Shaping a minibinder against a DUF86 domain-containing protein

The surface this binder covers is made of helices and a short loop on a DUF86 domain-containing protein from Runella. Aromatic and aliphatic side chains lie exposed there among polar and charged ones, and a 65-residue minibinder with three helices rests against them. Nothing here is measured in the laboratory: structures and binding outcomes alike are computed predictions.

Target sequence: MKSDLLYLEHIQGCLLTIIEYTEEVSLEQFMQQRMIQDACIRQFEVMGEATKRVSMELREKYPSIKWKQMAGFRDRLIHDYLNVDLDLVWNASKYTSISLLIEIEEVLRVEINNEQTN

Starting binder sequence: MMSRRERLLEKAEEVAKIIADVSSDNEEVKRFMLNKFEKFAKTLDDEELEMEIESMENFIEYNRQ

Predicted complex (target, then binder):
């Protein structure tokens, strides 16, 4: 449970970072800036690694969250090592990250309150 | 008829609904997201607006599969 909070906070941090990276960036700018593209992909990779470390107990408590998809998120964005689906990276960074953040922040809120009452 | 910004905001409403659907307060989240998309759209020129409309259409289609 305490280590789960650490990994959930890492996931939250990745998502907040992705949102910050794309906040004032247009799709046109994103497609031209390899550094932003790579930065977002790396954050999804770190998010996936943190997700793998979340306990099965916690994952079973929140079955509506797509834990397995989050854990393998980088693999969904990269078709093979030479072909990155930049439209999918953009959509994930600009839109999906917000949905994931909403879900993760609710888990954090519930789990932090549970520790405080126990 | 419809300006590019208006066309983008029409698609943005559907995107905002998809994003907000994960929350129990989905109407409030939807309104918040649509407001953010509206502010963002004001920073875009015509070509950027067309690219964003296509991007939103792709996101919507992805979430149907």
């Amino acid at each position: 449970m305490k280590s789960d909070l650490l990994y959930l906070e890492h996931i939250q941090g990745c998502l907040l970072t992705i949102i910050e990276y794309t906040e004032e960036v247009s799709l046109e700018q994103f497609m031209q800036q390899r550094m932003i593209q790579d930065a977002c992909i790396r954050q999804f990779e770190v998010m996936g690694e943190a997700t793998k470390r979340v306990s099965m107990e916690l994952r079973e408590k929140y079955p509506s969250i797509k834990w397995k998809q989050m854990a393998g998120f980088r693999d969904r964005l990269i078709h093979d090592y030479l072909n990155v689906d930049l439209d999918l990276v953009w959509n994930a960074s600009k839109y999906t990250s917000i949905s994931l953040l909403i879900e993760i922040e609710e888990v954090l809120r519930v789990e932090i309150n549970n520790e405080q009452t126990n | 008829m419809m300006s590019r910004r208006e066309r983008l905001l029409e698609k943005a409403e559907e995107v905002a609904k998809i994003i907000a659907d994960v929350s129990s307060d989905n109407e409030e989240v939807k309104r918040f997201m649509l407001n953010k998309f509206e502010k963002f759209a004001k920073t875009l020129d015509d070509e950027e607006l067309e690219m964003e409309i296509e991007s939103m259409e792709n996101f919507i289609e992805y979430n149907r599969q």

In the starting model, the binder's V15, I19, F37, M56 and F59 gather around the target's Y95. The binder's V22 and M33 lie along the same target helix, which continues from I98 to E103, while its F40, E48, M51 and E52 meet the target's stretch from V25 to E28. Each step makes one or more substitutions in the working design, meaning the best binder so far, and is judged against it.

Is binding to the target preserved in the F40H variant? No, it is predicted to fall. F40, in the binder's second helix, rests against the target's V25, S26 and K94, and with histidine the model no longer places the binder with confidence. Histidine keeps a flat ring, but a smaller and more polar one, which probably makes a poorer cover for a valine and the hydrocarbon stem of a lysine. F40 stays.

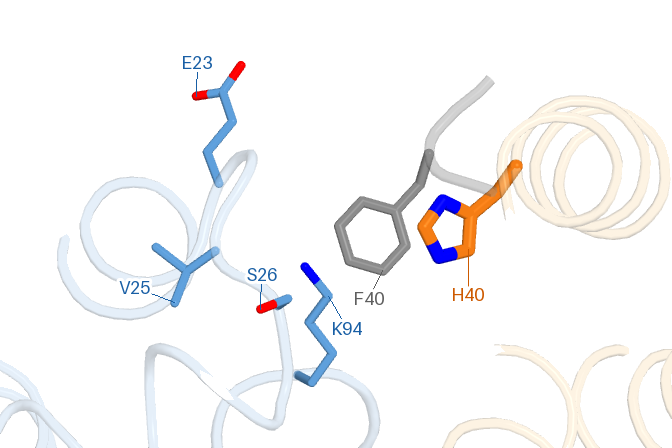
F40H beside the target's E23, V25, S26 and K94, with the old side chain in gray, the new one in orange and target residues in blue. These views use one predicted model apiece and draw its polar contacts as dashes; the text counts only contacts that most of the models share.

What does M56D+F59M do to binding? It impairs it, by prediction. Both positions are in the binder's third helix, where M56 touches the target's Y95 and F59 touches N91 and Y95. The variant has no dependable docking geometry. Aspartate brings a charge up to an aromatic ring, and methionine gives up the flat face of phenylalanine. Either could hurt, and this step cannot divide the blame. Neither is kept.

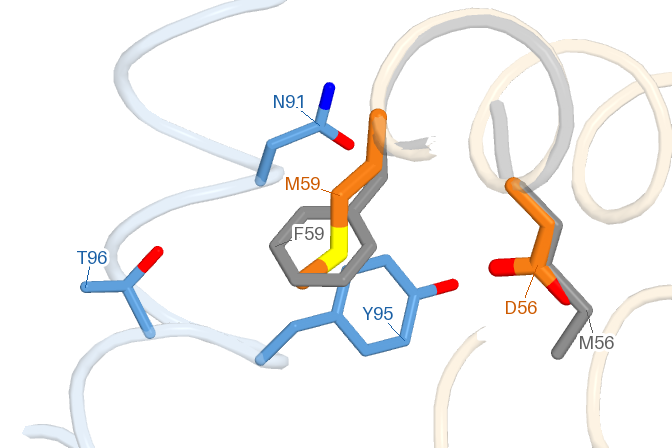
M56D+F59M laid onto the earlier design's pose, near the target's N91, Y95 and T96.

Does F59L leave the binder binding better or worse than the working design? Worse, the prediction says. This time position 59 changes alone, and the binder's placement again becomes uncertain. Leucine is hydrophobic too, so greasiness seems insufficient: lying across the target's N91 and Y95 may take the reach and breadth of an aromatic ring. The substitution is dropped.

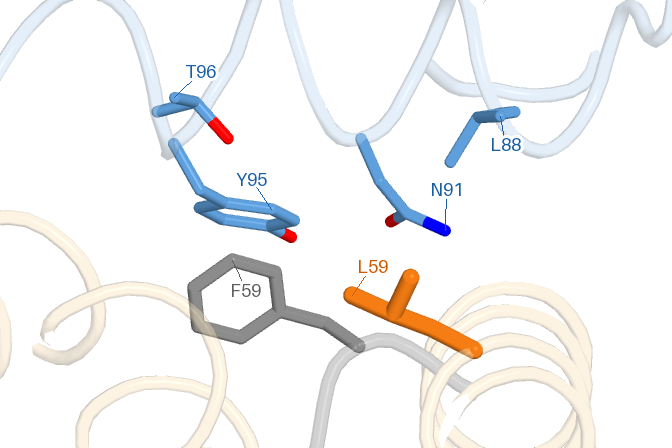
F59L with the target's L88, N91, Y95 and T96.

Would you expect F37R to make a better or a worse binder? A worse one, as modelled. F37 extends from the binder's second helix to the target's Y95, and the arginine variant yields no reliable complex. Arginine can stack on aromatic rings, but here it would carry a positive charge into a largely nonpolar cluster, close to the target's K94, which is a plausible cost. Phenylalanine remains.

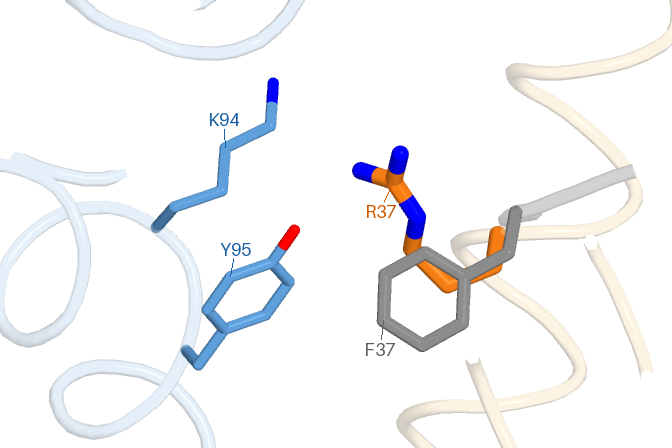
F37R next to the target's K94 and Y95.

Is this binder improved by E48N+M51R? It appears not; predicted binding worsens. In the binder's third helix, E48 donates no charge partner to the target's E28, being negative itself, but it lies against that residue and hydrogen-bonds to the target's S26. The binder's M51 leans on the target's L27 and E28. After the change, the model cannot settle on an arrangement. Any electrostatic relief may be outweighed by losing the hydrogen bond or the nonpolar contact, though the two substitutions cannot be separated. Both are discarded.

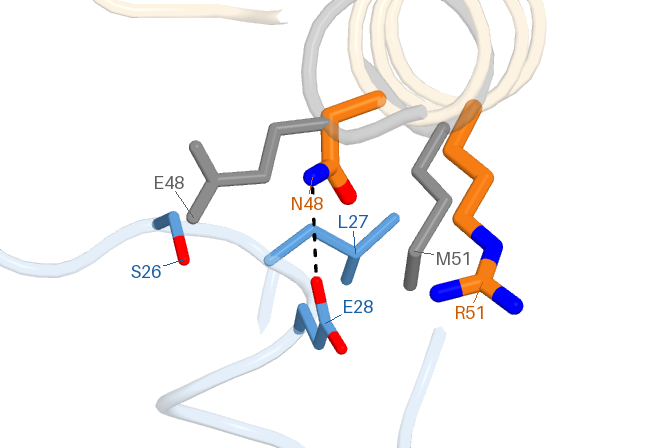
E48N+M51R alongside the target's S26, L27 and E28.

Does V22L weaken or strengthen the binder's grip on the target? It is predicted to weaken it. V22, at the end of the binder's first helix, nestles against the target's S99, I102 and E103. With leucine, the fit between the proteins is in doubt. Leucine is longer and branches farther from the backbone, so the likely trouble is a space that suits the compact valine. V22 is retained.

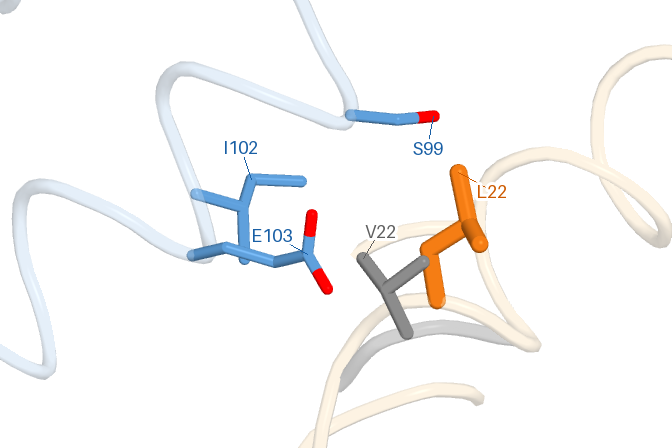
V22L laid onto the earlier design's pose, by the target's S99, I102 and E103.

Does the S23Q variant preserve binding? No, computed binding is reduced. The binder's S23 sits in the loop after the first helix and only grazes the target's I102, yet glutamine leaves the complex poorly defined. So faint a contact does not explain the loss; serine may matter to the shape of the loop. The working design is still the starting sequence.

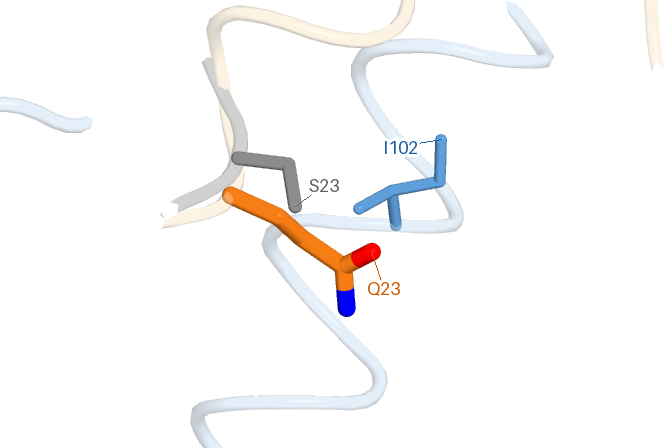
S23Q near the target's I102.

How does E54K+S55A affect binding? It improves it greatly in the prediction. Both sit in the binder's third helix. Position 54 makes no lasting contact with the target as either glutamate or lysine. S55 hydrogen-bonds to the target's W90 and N91, whereas A55 has only a backbone hydrogen bond to N91. The neighbors also shift: the binder's E52 gives up its hydrogen bond to the backbone of the target's L27 and instead bonds to and lies against W90, while the binder's F40 loses touch with the target's V25.

Alanine favors helices and may let this one seat more comfortably, and lysine may ease repulsion along an acidic stretch of the binder. Neither substitution is tested alone, so the credit belongs to the pair, which enters the working design.

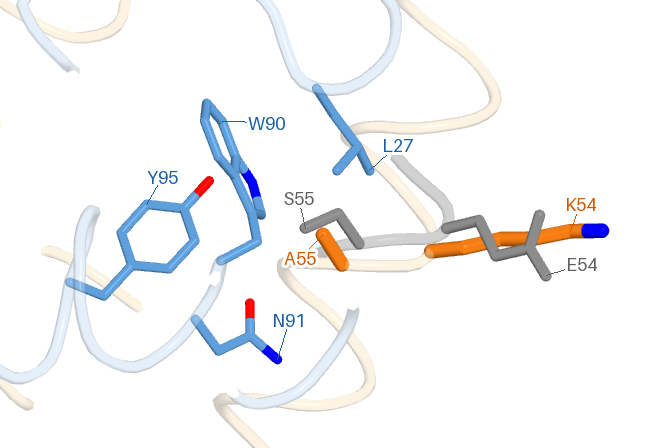
E54K+S55A with the target's L27, W90, N91 and Y95.

Is binding better or worse with V22N? Much worse, according to the model. The binder's valine again gives way at its site by the target's I102 and E103, and no trustworthy bound position emerges. Asparagine is not much larger than valine, but its amide is polar and it is a poor helix former. This suggests that the site needs nonpolar character as well as modest size. The substitution is rejected.

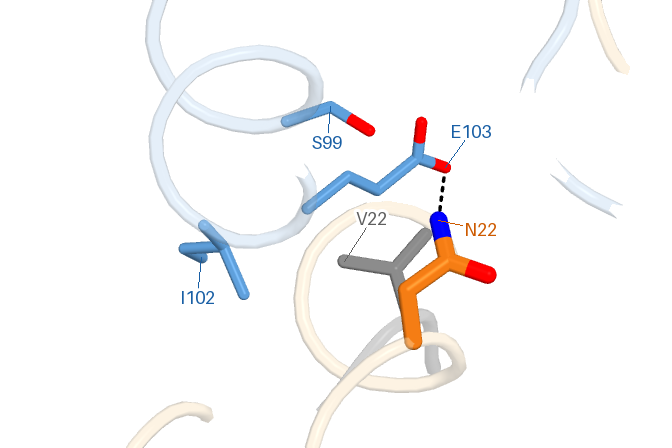
V22N facing the target's S99, I102 and E103.

Does L44Y turn this into a better or a worse binder? A far worse binder is predicted. L44 lies in the loop between the binder's second and third helices and touches the target's S26. With tyrosine, the model loses confidence in how the proteins meet. A bulky, rigid ring may crowd the target's loop or disturb the binder's own turn. Leucine stays.

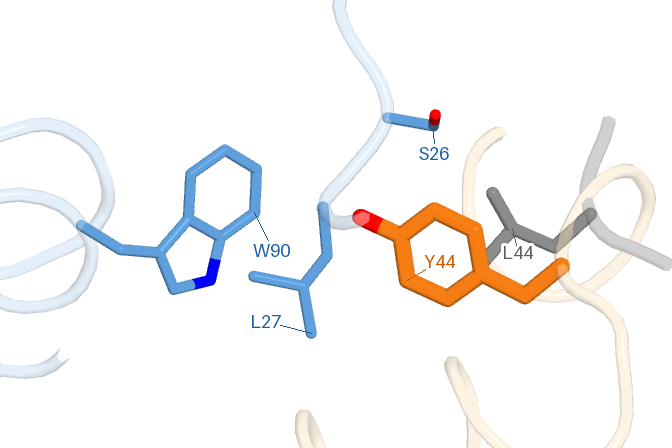
L44Y close to the target's S26, L27 and W90.

Is the binder improved by F59W? It appears so; predicted binding is stronger. In the working design, F59 contacts the target's Y95. Tryptophan keeps that contact, reaches N91 as well, and forms a hydrogen bond to the target's T96. Its broad ring system and indole NH seem to suit a spot where aromatic and polar side chains adjoin, which also fits the loss seen with the smaller leucine. F59W is carried forward.

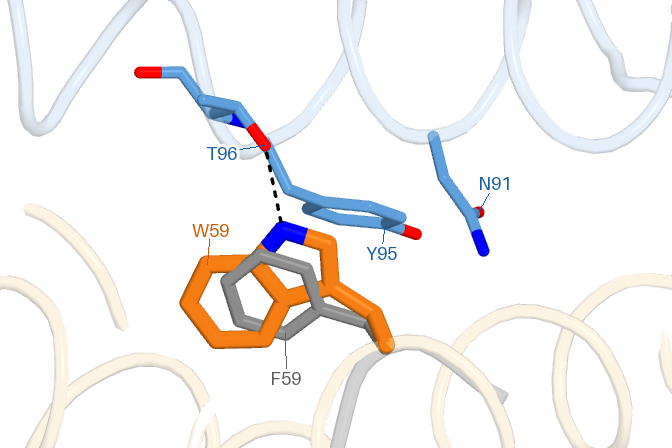
F59W against the target's N91, Y95 and T96.

Does S24P loosen or tighten the binder's hold? It loosens it sharply in the computation. Position 24, in the binder's first loop, has no persistent contact with the target before or after, so contacts offer no explanation. Proline restricts the backbone and removes an amide hydrogen, which could distort the loop that links the first two helices. Serine is kept.

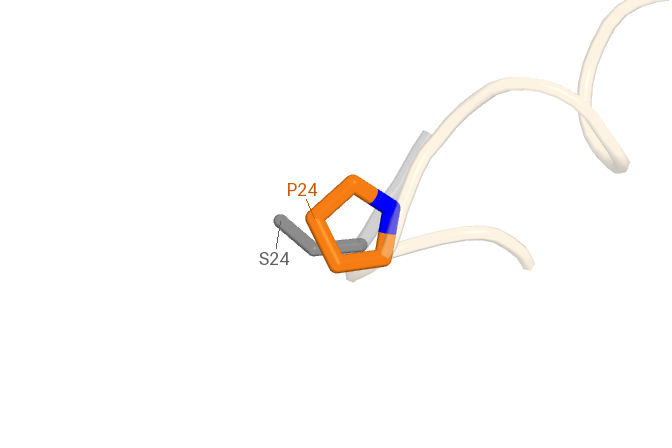
S24P, with no target residue close enough to be drawn.

Is binding preserved with V22I? No, it is predicted to decline. The binder's V22 currently touches the target's I102 and E103, and isoleucine keeps these while adding S99. Touching more of the target is evidently no guarantee of a better fit. Since leucine and isoleucine both lose to valine, even one extra carbon may be too much here. Valine remains.

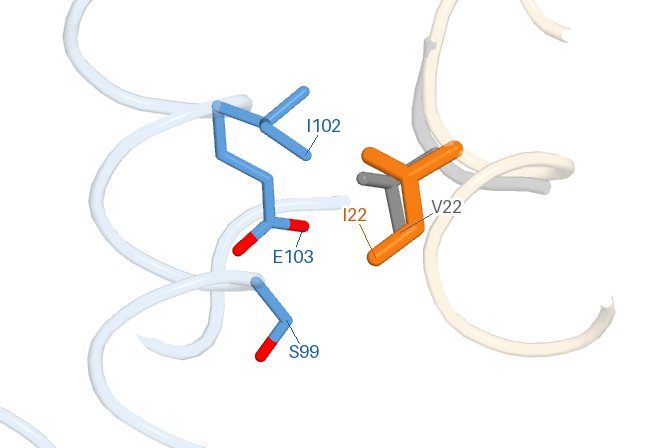
V22I among the target's S99, I102 and E103.

What is the effect of V15G on binding? A large predicted loss. V15, in the binder's first helix, presses on the target's Y95, and the glycine variant has no well-defined way of docking. Glycine removes the side chain and makes a helix more flexible, so it probably both opens a gap beside the tyrosine and weakens the binder's fold. It is not adopted.

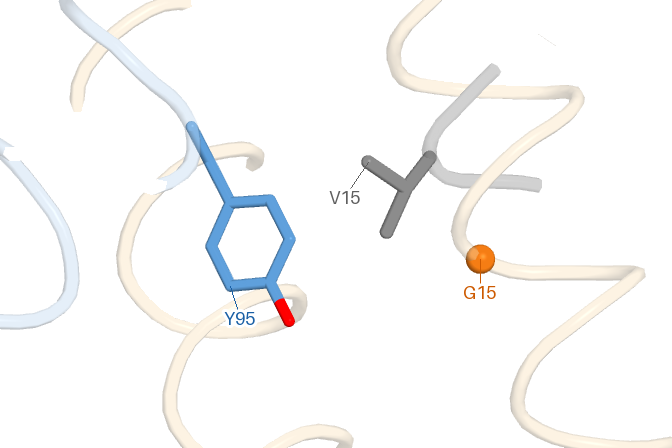
V15G laid onto the earlier design's pose, beside the target's Y95.

Does E47R leave binding better or worse than in the working design? Better, by prediction. E47, near the start of the binder's third helix, holds a negative charge close to the target's E28. Arginine replaces that repulsion with a salt bridge, the likely source of the gain. Unlike E48N+M51R, this brings in a positive charge while keeping the side chains that already lie against the target. E47R joins the working design.

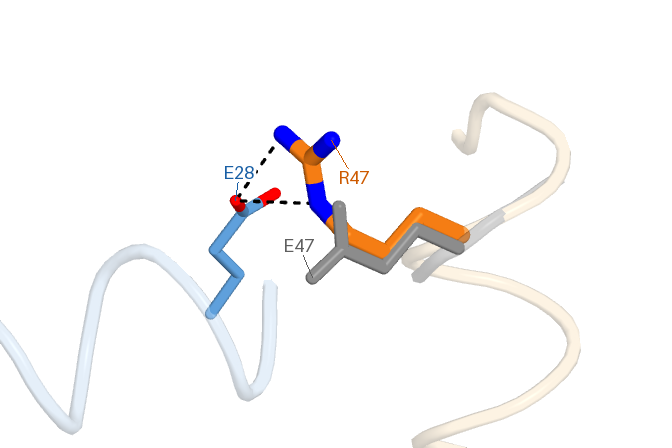
E47R and the target's E28.

Would M33L make a better or a worse binder? A better one, the model indicates. In the binder's second helix, methionine and leucine both rest on the target's I98, and with leucine present the binder's F37 also reaches I98. The shorter, less flexible side chain may let the nonpolar residues close more snugly around that isoleucine. M33L is kept.

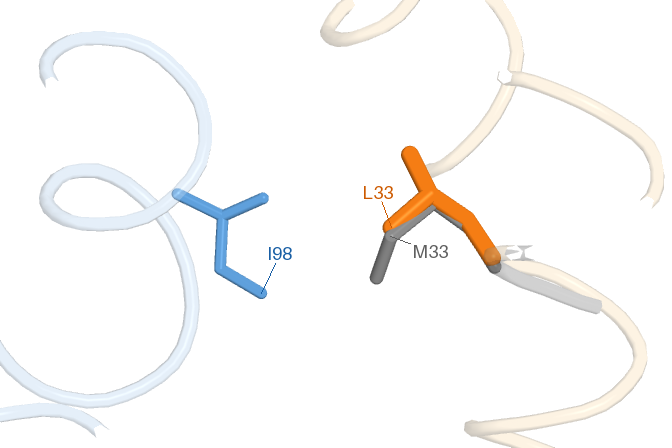
M33L against the target's I98.

The best design overall therefore carries M33L+E47R+E54K+S55A+F59W. It is predicted to bind far better than the starting binder, and its interface is modelled with confidence.

Final binder sequence: MMSRRERLLEKAEEVAKIIADVSSDNEEVKRFLLNKFEKFAKTLDDRELEMEIKAMENWIEYNRQ

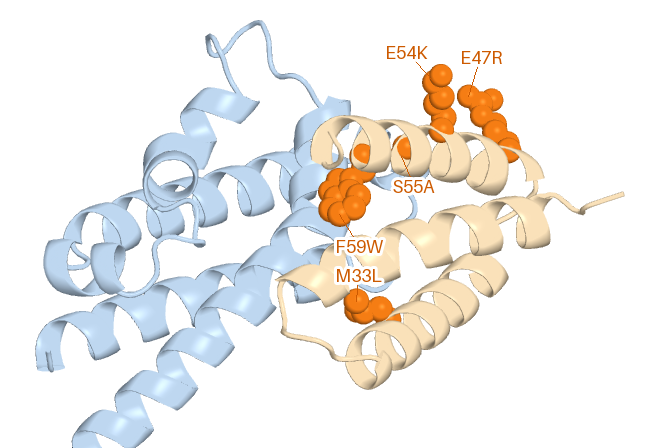
The whole final complex, with the target in pale blue, the binder in pale orange and the side chains that differ from the start as orange spheres.

The predictions favor a nonpolar cradle for the target's Y95 and I98, built from the binder's V15, I19, L33, F37 and M56. At binder position 59 they favor tryptophan, which covers the target's N91 and Y95 and hydrogen-bonds to T96. Position 22 does best with a small valine against the target's I102 and E103, and position 40 with phenylalanine against its S26, W90 and K94.

Around the edge, they favor a positive side chain at binder position 47 opposite the target's E28, with the binder's L44, E48 and M51 left in place. The binder's K54 and A55 are favored as a pair, accompanied by contact between its E52 and the target's W90. The predictions argue against charged or polar replacements at the nonpolar contacts, a smaller side chain at binder position 59, added bulk at 22, 23 or 44, glycine at 15 and proline at 24.